The target was the bacterial pyruvoyl-dependent arginine decarboxylase AaxB.

Target sequence: MQQWQEITVGPAEPPFPAMRRLTLGAGVGVAPFELVAFDRALRAAGFADYNLVRISSIVPPGVIIRPQVELPKGFPLPIAYGVLTSHQQGERIAAAVAVALPTDSQAIGVIMEVSGSMTRREAHAQAEAMAELAMHDRHLSIARIEVVAVEAIVEQFTSVFAGAALW

Starting minibinder: SKDEKFLKEAIKEVEKLQKELEKVRKLLEKSPDDKEATANANAAEFDLDWAVWGTKWLYNKVKSQ

The predicted pose of the binder on its target:
Amino acid sequence: MQQWQEITVGPAEPPFPAMRRLTLGAGVGVAPFELVAFDRALRAAGFADYNLVRISSIVPPGVIIRPQVELPKGFPLPIAYGVLTSHQQGERIAAAVAVALPTDSQAIGVIMEVSGSMTRREAHAQAEAMAELAMHDRHLSIARIEVVAVEAIVEQFTSVFAGAALW
Amino acid sequence: SKDEKFLKEAIKEVEKLQKELEKVRKLLEKSPDDKEATANANAAEFDLDWAVWGTKWLYNKVKSQ
Repeated sequence: MQQWQEITVGPAEPPFPAMRRLTLGAGVGVAPFELVAFDRALRAAGFADYNLVRISSIVPPGVIIRPQVELPKGFPLPIAYGVLTSHQQGERIAAAVAVALPTDSQAIGVIMEVSGSMTRREAHAQAEAMAELAMHDRHLSIARIEVVAVEAIVEQFTSVFAGAALW
Repeated sequence: SKDEKFLKEAIKEVEKLQKELEKVRKLLEKSPDDKEATANANAAEFDLDWAVWGTKWLYNKVKSQ
């Protein structure tokens, strides 16, 4: 049994440095093995060479969108993502992520992600609608929304991935 | 190991970024009111902070193996 004092011993890792850049990417991977399909989806999305650290849905103020992550390989990468891996042959699956950035540069933005048995268009629209609602709930005006989405028809193991990385 | 290779490359990146920060700080010293020089120094500091943090993370991962 884990002792509760051991759980409360100081932080295992230092806090992240400031996150000023945001990168979106989406990809599909197909393979005879589930984890390989996922790894291939990450590669297509541009995130394969990093240790992913899942974050929730908040974008810090003032981020700049960049086309690709430019960190050393093996680094931890903070990322919010939607993912689905399936072996059900012929199933249509999709993933999307939407990033909404506020008009007020001092305010936060949001990241929303979706995955499931749906089309790319449905995933795109749902992620966008979720991001719009999340901004509305915070009383934030939207300057821009960026969405990436992918779909696939399942063969072997198929993974769909869409993510927004902060770095 | 693969993680040890990543760590070696990460250390090289830290060294590169330390040199770049020294360079941009010297340029800022020559022009302390230049907004572009200030921005370049801030960007170099930001990049170095990330590299140091990620390299410490990799070091701890390698050490735990």

All structures and binding changes here were computed by a model assessing predicted interfaces, not measured.

## Variant 1

The binder substitution p.Leu58Val reduced predicted binding. Leu58, on helix 2, had rested against target Gly74 and Phe75, and the variant could not be placed reliably. The shorter, beta-branched valine may have reached that loop less well or weakened the helix. The starting sequence remained the working design.

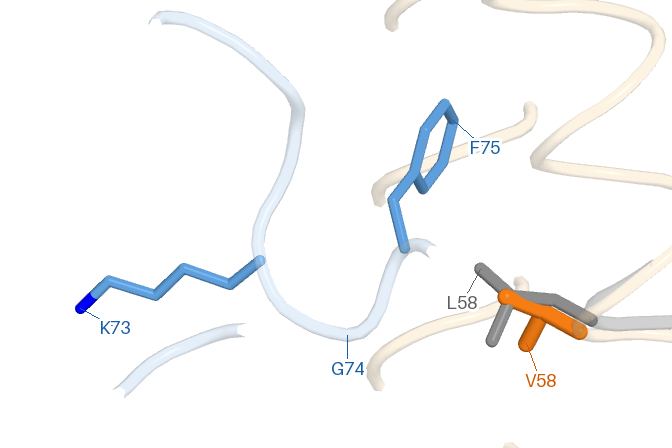
Binder p.Leu58Val beside target Gly74 and Phe75, with the old side chain gray, the new one orange and target residues blue. Dashes in these pictures mark polar contacts in a single prediction; some don't hold up in repeat predictions, and the text doesn't count them.

## Variant 2

The predicted effect of p.Phe6Arg + p.Ala51Ser + p.Gly54Val was strongly negative. Phe6, on helix 1, had covered target Lys73 and Gly74, while binder Ala51 and Gly54 grazed target Phe75. No dependable complex emerged, so lost aromatic packing and crowding at position 54 were only possible explanations.

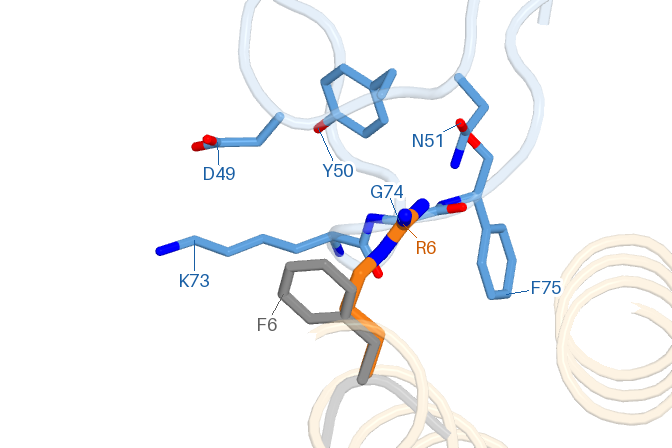
Binder p.Phe6Arg with target Lys73, Gly74 and Phe75.

## Variant 3

Combining p.Trp53Leu + p.Thr55Ser + p.Trp57Ile was predicted to impair binding severely. Binder Trp53 had lain against target Phe16, Pro17 and Pro76, and binder Trp57 against target Asn51 and Pro76. The binding geometry became uncertain, perhaps because two smaller, branched side chains covered too little of this proline-rich surface.

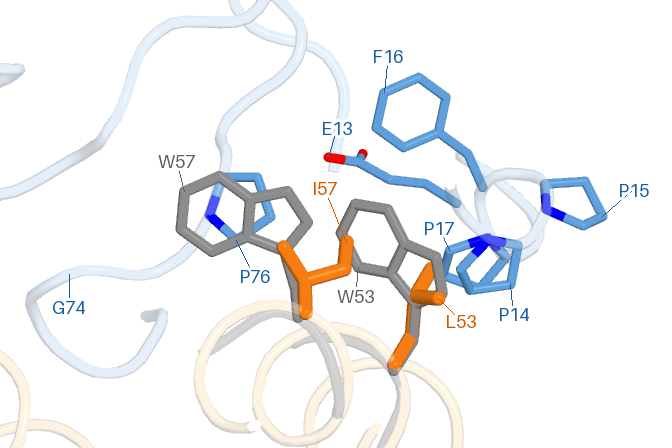
Binder p.Trp53Leu + p.Trp57Ile near target Phe16, Pro17 and Pro76.

## Variant 4

With p.Phe46Leu + p.Asp47Asn + p.Leu58Phe, predicted binding was greatly reduced. Phe46 had contacted target Ala18, Arg20 and Arg21, and binder Asp47 had formed a salt bridge with that last arginine. Neutral asparagine cannot supply the charge pairing, although with no trustworthy structure, no single substitution could be blamed.

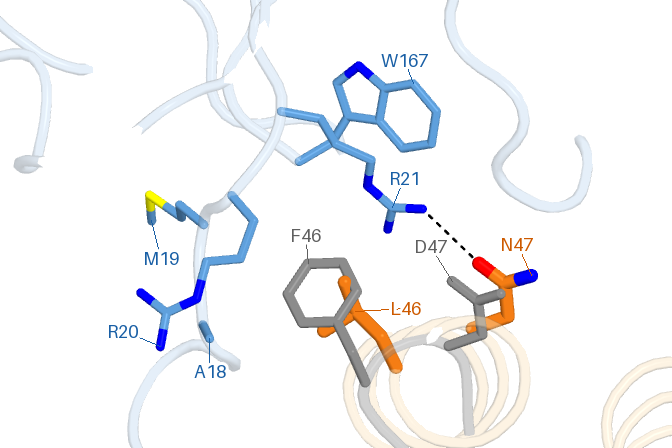
Binder p.Phe46Leu + p.Asp47Asn beside target Ala18, Arg20 and Arg21.

## Variant 5

The set p.Phe6Leu + p.Glu13Val + p.Gly54Asp was expected to reduce affinity sharply, and its placement was unresolved. It removed the Phe6 ring and shortened residue 13, which had touched target Pro72. It also put a charge where glycine had skirted target Phe75 and Pro76, probably a poor environment for a carboxylate.

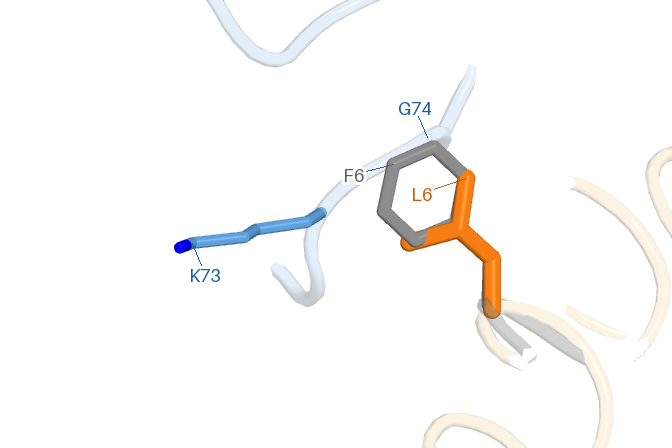
Binder p.Phe6Leu with target Lys73 and Gly74.

## Variant 6

For p.Trp53Tyr + p.Thr55Leu + p.Lys61Tyr, the predicted effect was large and negative. Position 53 stayed aromatic, while Thr55 and Lys61 had only brushed target Phe75 and Asn51, respectively. The model found no convincing arrangement, and the earlier contacts did not explain why.

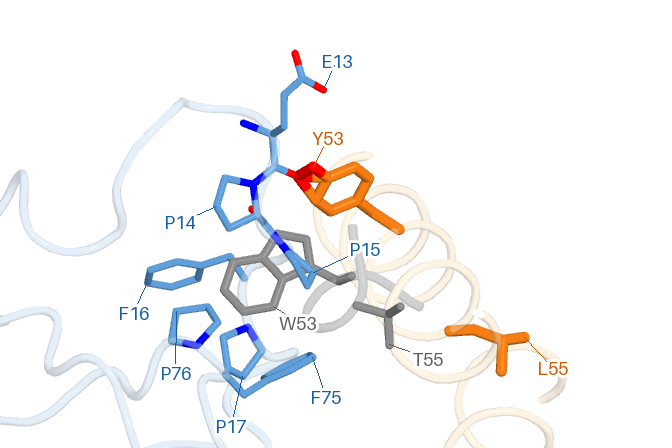
Binder p.Trp53Tyr + p.Thr55Leu near target Phe16, Pro17, Phe75 and Pro76.

## Variant 7

With p.Phe46Asn + p.Trp53Met + p.Trp57Phe, predicted binding was greatly improved, and this became the working design. Asn46 still lay against target Arg20 but replaced its other packing contacts with hydrogen bonds to target Arg21 and the Ala18 backbone. Met53 and Phe57 kept the tryptophans' partners with less bulk. Nearby, binder Asp49 gained contact with target Pro17, and binder Trp50 with target Phe16.

An amide plausibly suited the polar patch, and slimmer side chains may have let helix 2 settle better. The three contributions were not separated.

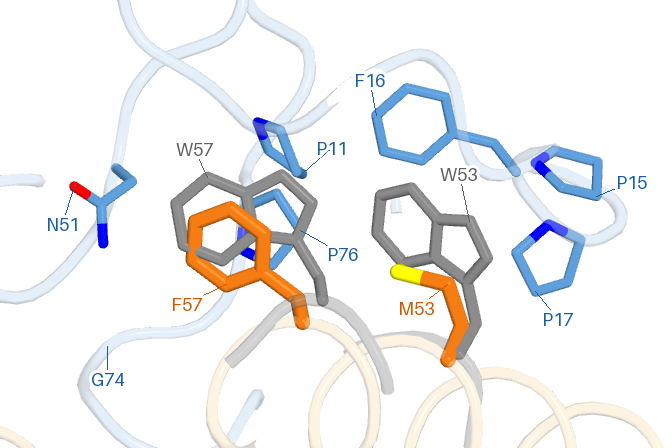
Binder p.Trp53Met + p.Trp57Phe with target Phe16, Pro17, Asn51 and Pro76.

## Variant 8

Introducing p.Ala10Gly + p.Gly54Asp + p.Leu58Val was predicted to impair binding badly, leaving no reliable pose. Binder Ala10 and Leu58 had both leaned on target Phe75, so trimming them may have uncovered its ring. Aspartate at 54 and valine at 58 had also appeared in earlier unfavorable variants.

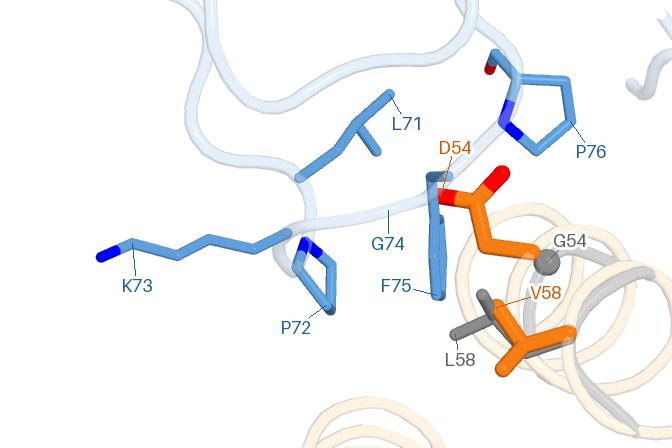
Binder p.Gly54Asp + p.Leu58Val near target Gly74, Phe75 and Pro76.

## Variant 9

The combination p.Val14Met + p.Asn46Phe + p.Met53Tyr was expected to reduce affinity. Phe46 restored the original packing at the expense of asparagine's hydrogen bonds. Tyr53 additionally reached target Pro15, but binder Asp49 lost target Pro17. Position 14 had no consistent partner either way. The extra contact apparently did not repay the losses.

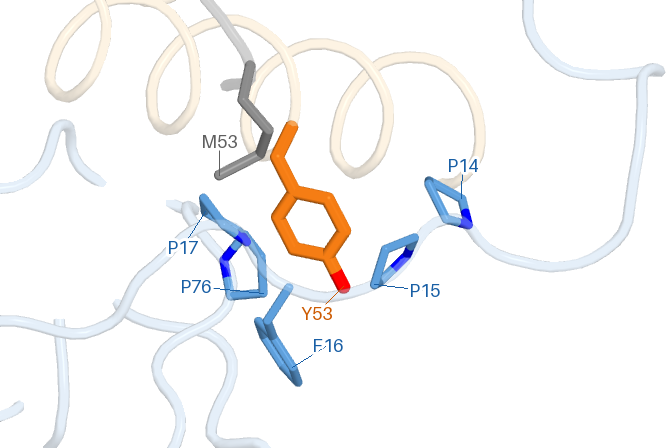
Binder p.Met53Tyr beside target Pro15, Phe16, Pro17 and Pro76.

## Variant 10

The predicted effect of p.Phe6Asn + p.Ala43Glu + p.Met53Tyr was negative. Asn6 kept target Lys73 but lost Gly74, and binder residue 43 still only grazed target Arg20. New backbone-mediated hydrogen bonds joined binder Tyr53 to target Pro15 and binder Asn42 to target Arg20. Losing the Phe6 ring may have outweighed them, though tyrosine at 53 could itself have been costly.

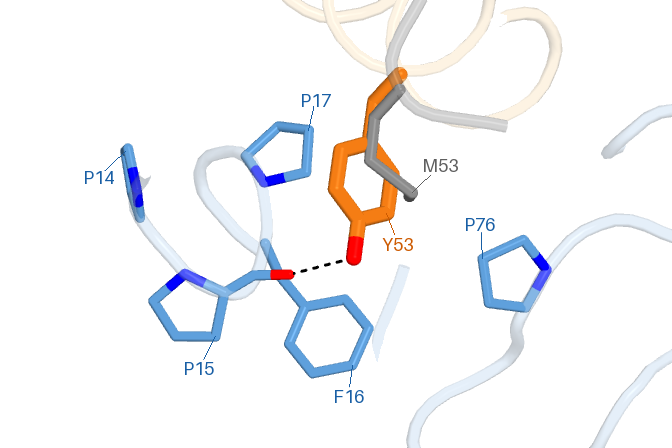
Binder p.Met53Tyr with target Pro14 through Pro17 and Pro76.

## Variant 11

On its own, p.Asn42Asp improved predicted binding and was carried forward. Asn42, on helix 2, had made marginal contact with target Arg20, whereas aspartate formed a salt bridge with it. Because the two side chains are nearly the same size, the added negative charge was the likely cause.

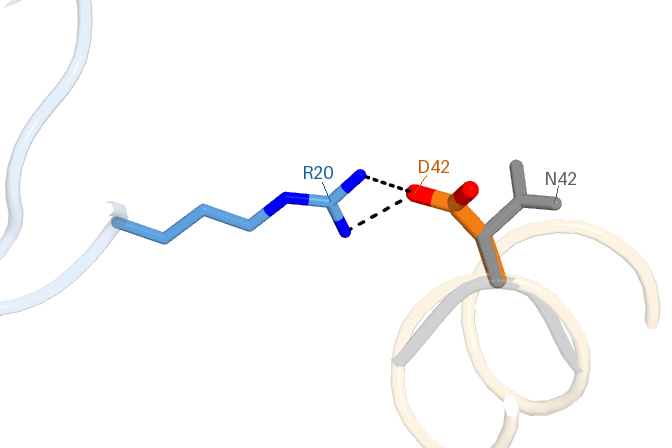
Binder p.Asn42Asp beside target Arg20.

## Variant 12

Predicted binding was heavily reduced by p.Phe6Ile + p.Asp42Asn + p.Asp49His. This variant removed the charge paired with target Arg20, the ring at position 6 and the aspartate lying against target Pro17. Its docking was uncertain, but undoing the salt bridge probably contributed.

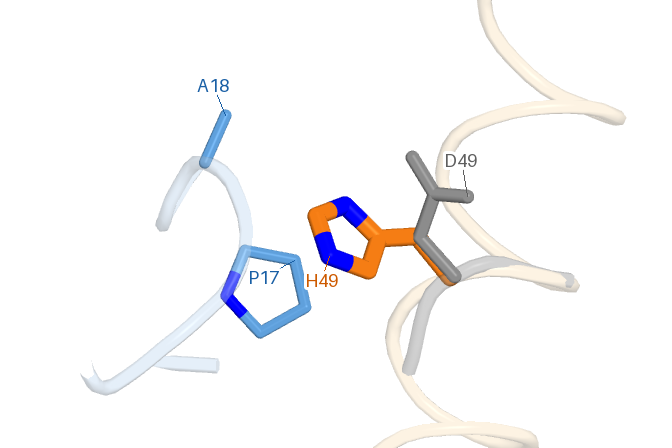
Binder p.Asp49His near target Pro17 and Ala18.

## Variant 13

Together, p.Glu13Tyr + p.Val14Thr + p.Ala43Ser were expected to enhance affinity, and all three entered the working design. Tyr13 met target Pro72, as glutamate had. Thr14 had no persistent target contact, and Ser43 stayed at the fringe of target Arg20. Aromatic rings often stack well on proline, but the unchanged partners left the source of the gain unsettled.

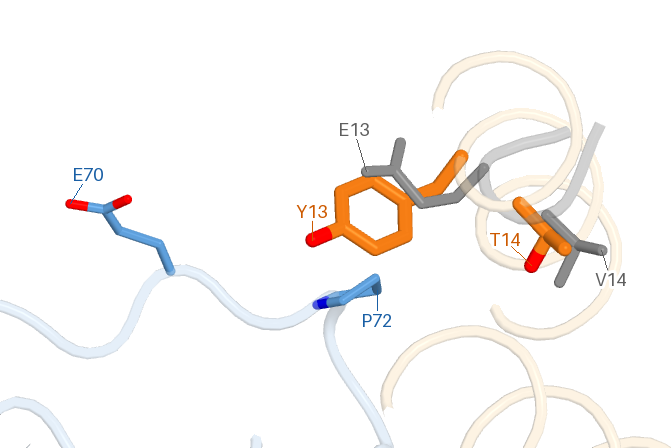
Binder p.Glu13Tyr + p.Val14Thr with target Glu70 and Pro72.

## Variant 14

For p.Tyr13Ile + p.Trp50Phe + p.Phe57Tyr, the predicted effect was strongly negative, with no well-defined complex. Trp50 had nestled among target Phe16, Pro17, Met19, Leu71, Pro78 and Trp167 while hydrogen bonding to the target's Ala18 backbone. Phenylalanine is smaller and lacks the indole NH, making it a plausible cause, although it was never tested alone.

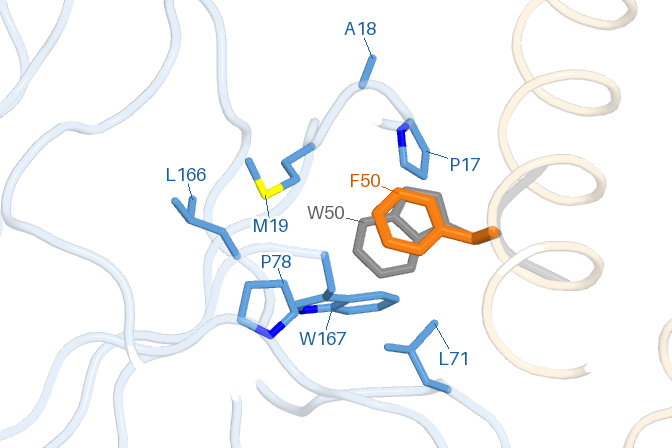
Binder p.Trp50Phe among target Pro17, Ala18, Met19, Leu71, Pro78 and Trp167.

## Variant 15

The single substitution p.Phe6Ser was predicted to impair binding. Phenylalanine had spanned target Lys73 and Gly74, while serine scarcely reached Lys73. This isolated the value of Phe6, probably as a broad nonpolar face against the loop.

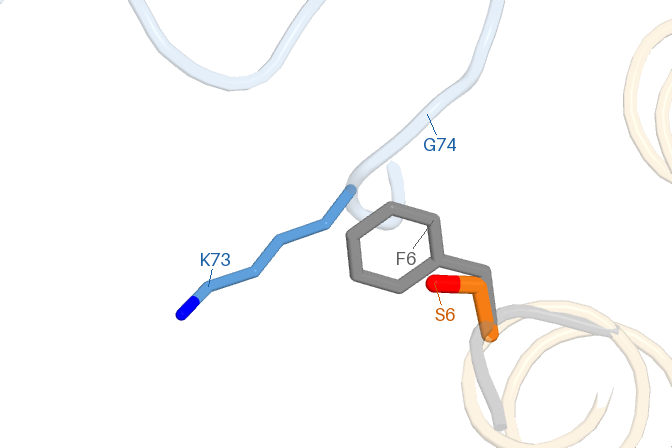
Binder p.Phe6Ser beside target Lys73 and Gly74.

## Variant 16

Making p.Tyr13Ala + p.Asp42Lys + p.Lys61Pro was expected to reduce affinity greatly, and the model could not settle on a placement. Each change had a possible cost: alanine offered target Pro72 less surface, lysine could repel target Arg20, and proline could disrupt the end of helix 2.

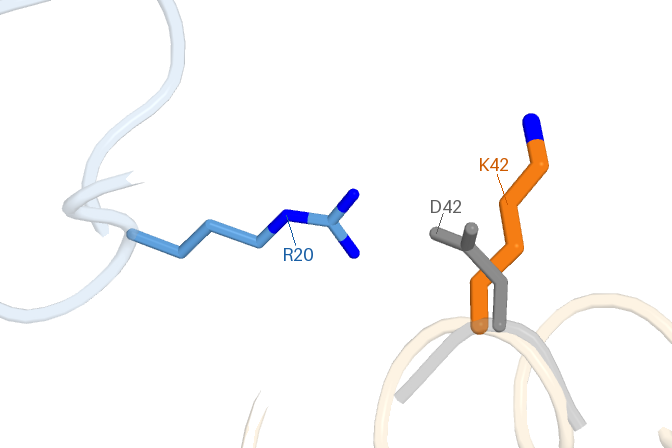
Binder p.Asp42Lys near target Arg20.

## Variant 17

With p.Ala51Val + p.Gly54Ile + p.Phe57Tyr, predicted binding was far weaker and the bound geometry unclear. Ala51 and Gly54 had only skimmed the target around Phe75, but light contact need not mean spare room, and larger side chains may have clashed. The added hydroxyl at 57, beside target Asn51 and Pro76, could also have contributed.

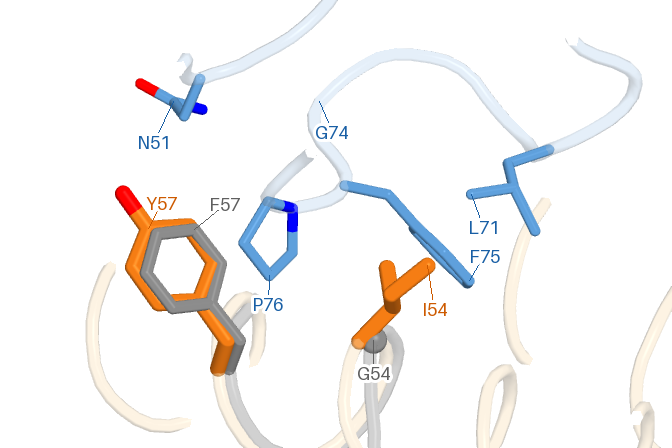
Binder p.Gly54Ile + p.Phe57Tyr with target Asn51, Phe75 and Pro76.

## The resulting design and what the predictions favored

Variant 13 was the best overall, with a confidently modelled interface and predicted binding greatly improved over the start. It carried p.Glu13Tyr + p.Val14Thr + p.Asn42Asp + p.Ala43Ser + p.Phe46Asn + p.Trp53Met + p.Trp57Phe.

Final sequence: SKDEKFLKEAIKYTEKLQKELEKVRKLLEKSPDDKEATANADSAENDLDWAVMGTKFLYNKVKSQ

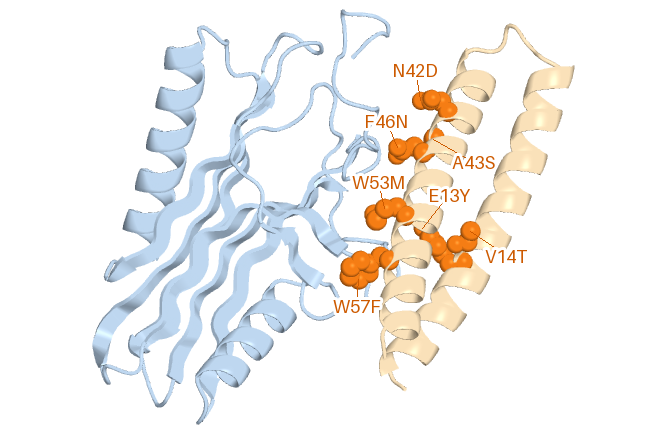
The final complex, with the target pale blue, the binder pale orange and side chains that differ from the start as orange spheres.

The predictions favored a nonpolar core on binder helix 2. Trp50 combined extensive packing with a backbone hydrogen bond, while flexible Met53 and aromatic Phe57 covered target Pro76 and its surroundings. Along the target's Pro72 to Phe75 loop, the preferred binder had rings at 6 and 13, alanine at 10 and leucine at 58. At the polar patch, binder Asp42 and Asp47 paired with target Arg20 and Arg21, binder Asn46 bonded to the target's Ala18 backbone, and binder Asp49 rested on target Pro17.

The clearest things to avoid were serine at binder position 6, valine at 58 and neutral asparagine at 42, each compared in isolation. The predictions also disfavored enlarging Ala51 or Gly54, shrinking Trp50 and placing tyrosine at 53 or 57, although that evidence came only from combined substitutions.